The target was a YkgJ family cysteine cluster protein from Desulfobacterales.

Target sequence: MKPKQTNQITECSRCGTCCLKGGPALHEADRQIIDNGILPLTSLYTIRKGELARDHINGGLVQLPAEILKIKSLKKSTTCMYFNEMDKQCSIYDHRPIECRTLECWNTRAIESMYSRNRLTRKMLLKKVGWLIELVETHESECGLDKIQHLVNDREAGDPGASIDLMQLINYDLHFRNLVMEKGKIALEMLDFLFGRPLSVIISTQFGVKIDKKKPDSF

Starting minibinder sequence: MSDSPEDRRERVLRYLDDPEDAELSRIFLENPAALSAEPEEIQRRKDAGEITHEETKRQMFEARDRRVR

All structures and changes in binding described here were computed, not measured.

The first variant carried A33Q, in the binder's third helix, where the alanine had only grazed target D35. Predicted binding was essentially unchanged. The glutamine reached target N36, but this polar contact apparently added little, and the starting sequence remained the working design.

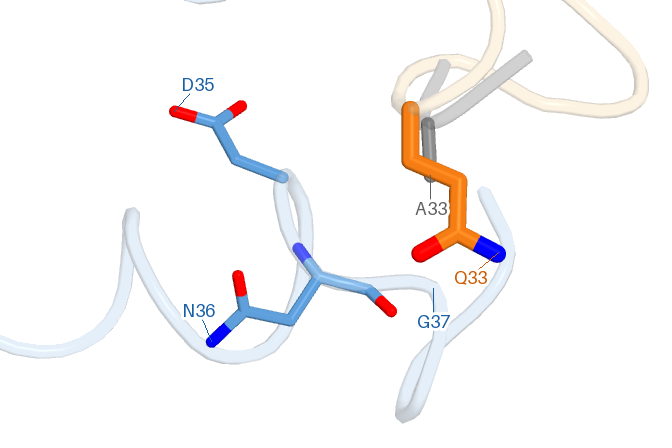
A33Q beside target D35, N36 and G37, with the old side chain in gray, the new one in orange and target residues in blue. Here and below, any dashes link polar atoms that lie close in one sampled model; the discussion ignores those that don't recur across predictions.

L24M and E30K were made together in the second helix. L24 had lightly touched target V129, and E30 had no consistent partner. This variant was a poorer predicted binder and was set aside. It could not be placed on the target with confidence, so neither the more flexible methionine nor the charge reversal could be singled out.

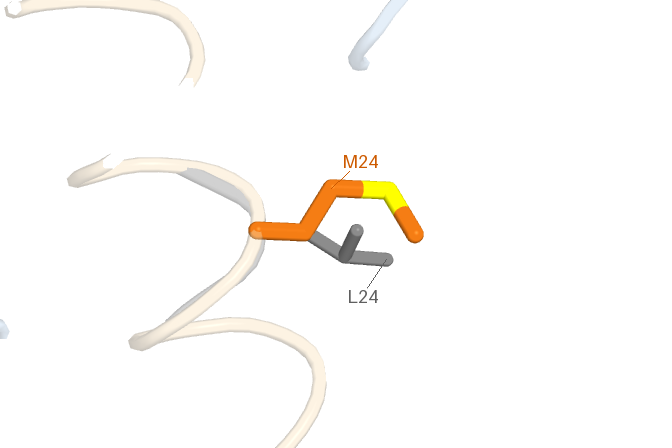
L24M, with no target residue close enough to be drawn.

Y15I replaced a first-helix tyrosine that lay against target W131 and hydrogen-bonded to target E134. The modelled interaction got weaker, and the tyrosine stayed. No reliable binding position emerged. Isoleucine has neither a flat ring to rest on the tryptophan nor a hydroxyl for the glutamate, and either omission may have mattered.

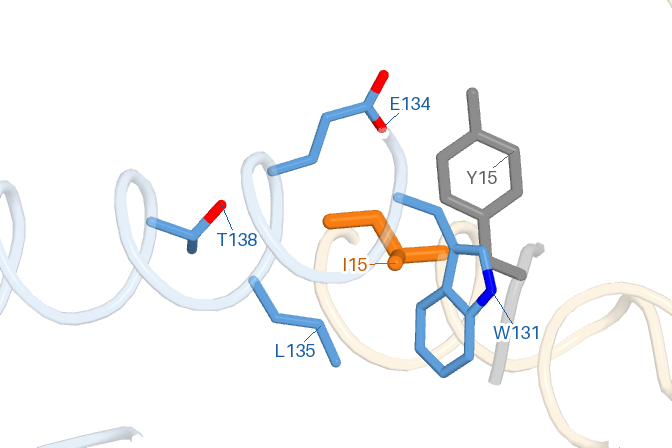
Y15I near target W131, E134, L135 and T138.

S25I changed a second-helix serine that hydrogen-bonded to target W131 and touched both it and L132. The result was a predicted gain, and the variant became the working design. Isoleucine gave up the hydrogen bond but kept both neighbours, suggesting that this greasy patch favored nonpolar bulk over a hydroxyl. Binder L24 now met W131, and binder D17 and R26 rested on target K183 and K185 respectively, although binder L16 lost its packing with target W131, L179 and V180.

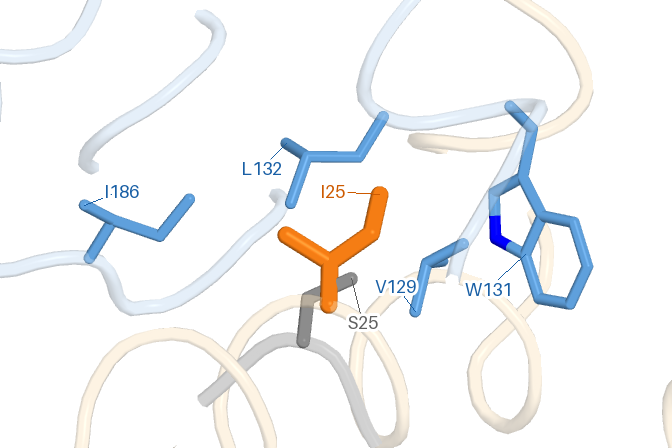
S25I among target V129, W131, L132 and I186.

The next variant combined V12A and P32Y. In the first helix, V12 had sat against target E134 and L135, while P32, in the third, had touched target L41. The modelled interaction got stronger, and both substitutions entered the working design. A12 kept the valine's partners. Y32 spread across target I34, D35, L41 and L125 and hydrogen-bonded to the L125 backbone. In the first helix, binder R9, L13 and L16 picked up target E142, F176 and L135 respectively, while R8 lost a hydrogen bond to target S141. The tyrosine's reach was a plausible cause, but the smaller alanine might also have let its helix settle closer, and the two were not separated.

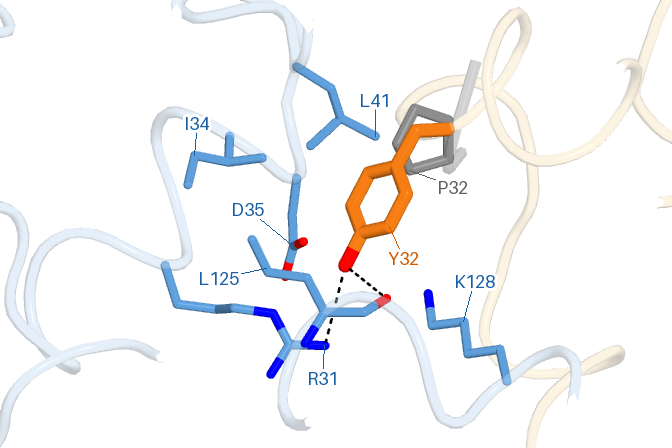
P32Y among target R31, I34, D35, L41, L125 and K128.

Y15F removed the hydroxyl from the binder tyrosine, whose ring still lay on target W131. This gave a predicted loss and was not kept. Phenylalanine preserved the ring contact, but the first helix seemed to shift: binder P5 and R8 found target Y172 and E142, while R9 left target T138 and E142, and R11 lost its salt bridge to target E134. Together with Y15I, this suggested that the hydroxyl helped position the helix, even though its earlier hydrogen bond to E134 was not evident in the working design at this stage.

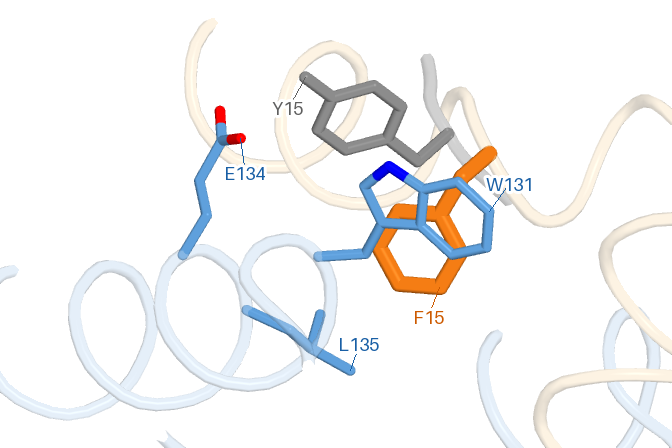
Y15F beside target W131, E134 and L135.

Y15W was then paired with L29E. Y15 had rested on target W131, and L29, in the second helix, had nestled among target L132, I186, M190 and L194. The variant was a much poorer predicted binder, with no dependable docked structure, and was discarded. Burying a carboxylate among four hydrophobic side chains would probably be costly, though the larger ring at position 15, again lacking the hydroxyl, could have contributed.

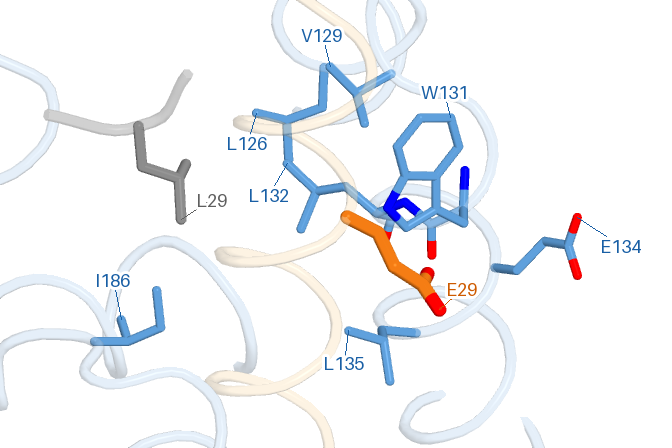
L29E, with the variant laid onto the earlier design's pose, shown with target L126, V129, W131, L132, E134, L135 and I186.

R8Q and L24E came next. Binder R8 by now only brushed target E134, E137 and T138, and binder L24 leaned on target W131. A large predicted loss followed, leaving the working design as it was. The variant had no well-defined position on the target. One substitution removed a positive charge near two glutamates and the other put a negative charge against a tryptophan, so either could have been responsible.

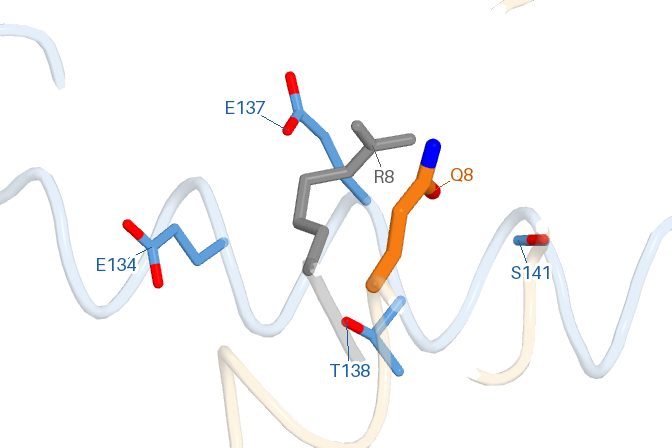
R8Q near target E134, E137, T138 and S141.

Another variant introduced two glutamines, L16Q and S36Q. L16 had packed from the first helix against target L135, L179, V180 and K183, whereas S36, in the third, had just reached target K128. The modelled interaction got much weaker, and both were dropped. With no trustworthy complex to inspect, a polar amide in the leucine's largely hydrophobic setting seemed the likelier cause, although it was not tested alone.

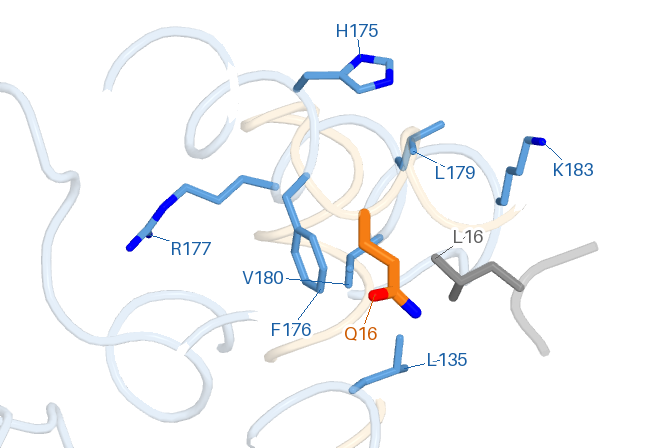
L16Q, with the variant laid onto the earlier design's pose, near target L135, H175, F176, R177, L179, V180 and K183.

R11K exchanged one positive side chain for another at the first-helix position that formed a salt bridge with target E134. It was a poorer predicted binder, so the arginine was retained. Lysine made only glancing contact with E134. Binder A12 also lost that residue, and R9 left target T138 and E142, while P5 and R8 made the same new contacts as with Y15F. Charge alone appeared insufficient, perhaps because arginine's longer reach and forked tip held the glutamate better.

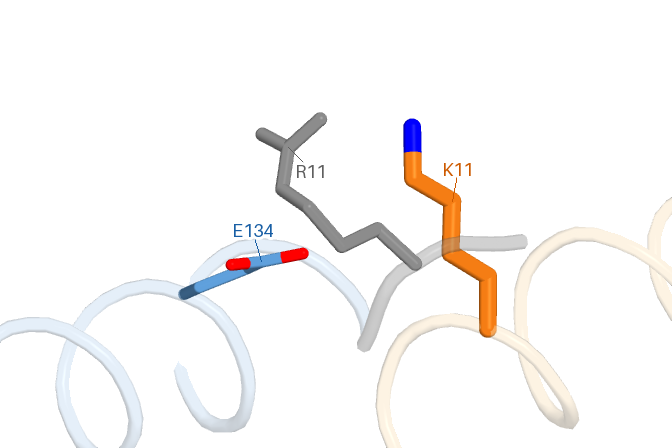
R11K beside target E134.

L13E altered a first-helix leucine that lay against target F176. The predicted loss was large, and the leucine stayed. No convincing bound arrangement was found. Since this was the only substitution, the position evidently mattered despite its modest footprint, probably because a charged carboxylate was a poor partner for the phenylalanine ring.

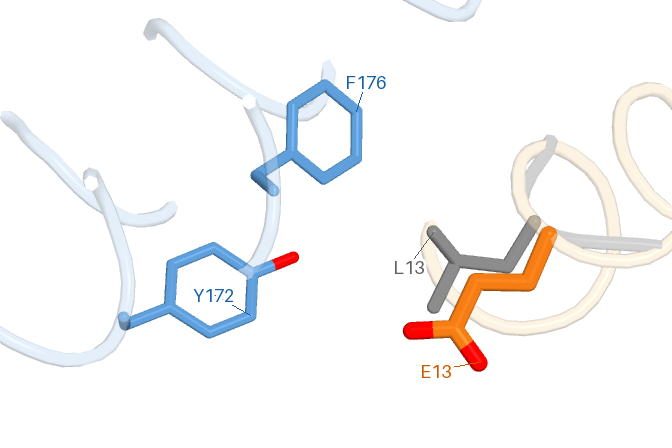
L13E near target Y172 and F176.

D21N and Q43N were tried together. D21, in the second helix, had touched target W131 and shared a backbone hydrogen bond with it. Q43, in the third, had contacted target K128 and G130 and hydrogen-bonded to the G130 backbone. This variant was a far poorer predicted binder and was not carried forward. Its placement on the target was uncertain. Asparagine may have been too short to reach G130, or the aspartate's charge may have helped stabilize the start of its helix.

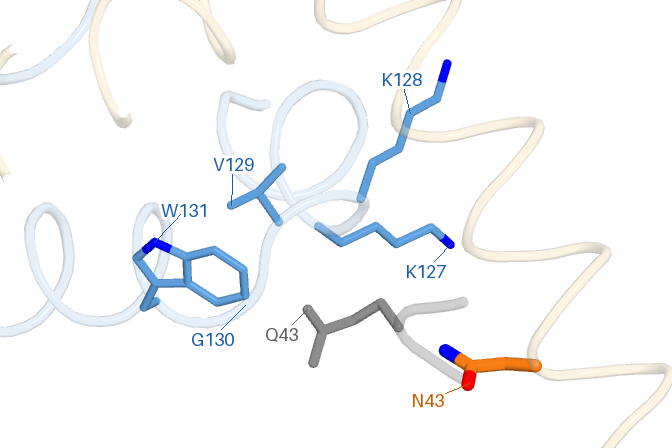
Q43N, with the variant laid onto the earlier design's pose, near target K127, K128, V129, G130 and W131.

The following variant carried L24I and P39F. Binder L24 had rested on target W131, and P39, in the third helix, had scarcely touched target K128. The modelled interaction got much stronger, and this became the working design. I24 kept W131 and added target V129, which F39 also covered. Binder Y32 gained a hydrogen bond to K128, while A12 lost its packing with target E134, Q43 with G130 and M60 with V129. Enclosing the valine with two hydrophobic side chains plausibly explained the gain, but neither substitution could be credited alone. Methionine and glutamate at position 24 had also come with second substitutions, so a specific preference for isoleucine remained tentative.

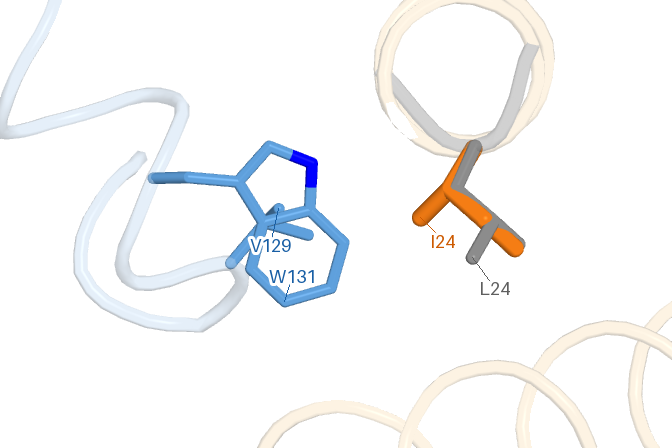
L24I beside target V129 and W131.

E40K and K46L both fell in the third helix. E40 had lain against target K128, and K46 had grazed target W131. They brought a large predicted loss and were not adopted. K40 still touched K128, but L46 had no lasting partner, and binder I24 and K57 lost target V129 and W131 respectively. Repulsion between the two lysines was a reasonable explanation, though an effect of K46L could not be excluded.

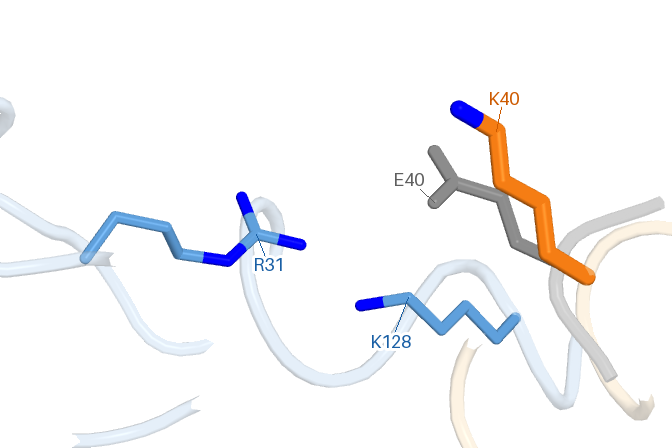
E40K near target R31 and K128.

L29Y was combined with H53V. L29 had occupied the patch formed by target L132, I186, M190 and L194, and H53, in the fourth helix, had touched target W131. The modelled interaction got much weaker, and the working design stood. Y29 kept I186 and M190, added target A187 and hydrogen-bonded to the backbone of target K185 and A187, but no longer met L132 or L194. V53 made no stable contact. Binder A22 and I25 gained target G184 and I186, while I24, R26 and F28 lost target V129, K185 and L126 respectively. The new hydrogen bonds apparently did not make up for disturbed hydrophobic packing, the missing histidine contact, or both.

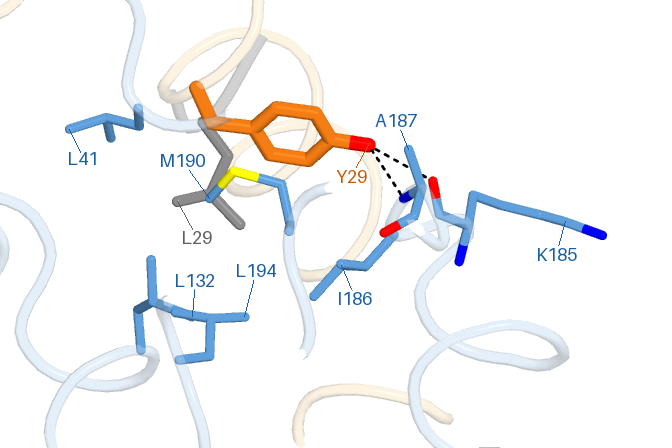
L29Y among target L41, L132, K185, I186, A187, M190 and L194.

The best design overall carried V12A, L24I, S25I, P32Y and P39F. It was a much better predicted binder than the starting sequence, and its interface was modelled with confidence.

Final sequence: MSDSPEDRRERALRYLDDPEDAEIIRIFLENYAALSAEFEEIQRRKDAGEITHEETKRQMFEARDRRVR

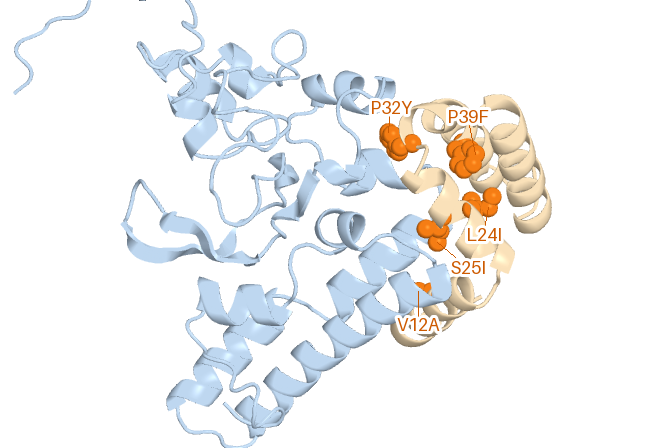
The final complex, with the target in pale blue, the binder in pale orange and the side chains that differ from the start as orange spheres.

The predictions favored a largely hydrophobic interface around target V129, W131 and L132. Binder I24, I25, F28 and F39 covered these residues, and Y15, D21 and the fourth-helix residues H53, T56, K57 and M60 gathered around the tryptophan. Leucine suited binder position 13, near target F176, position 16, against target L135, L179 and V180, and position 29, against target L132, I186, M190 and L194. A small side chain fitted at 12, and a tyrosine at 32 offered both packing and hydrogen bonds near target D35, L41 and L125.

Among the polar residues, the predictions favored tyrosine at binder position 15 and arginine at 11, both engaging target E134. They also supported keeping D21, Q43 beside the target G130 backbone, and E40 beside target K128. They argued against charged or polar replacements at 13, 16, 24 and 29, a positive charge at 40, and trading snug packing at 29 for hydrogen bonds. The evidence was most direct at positions 11, 13, 15 and 25, where single substitutions changed the prediction, while the other preferences were inferred from paired substitutions or modelled contacts.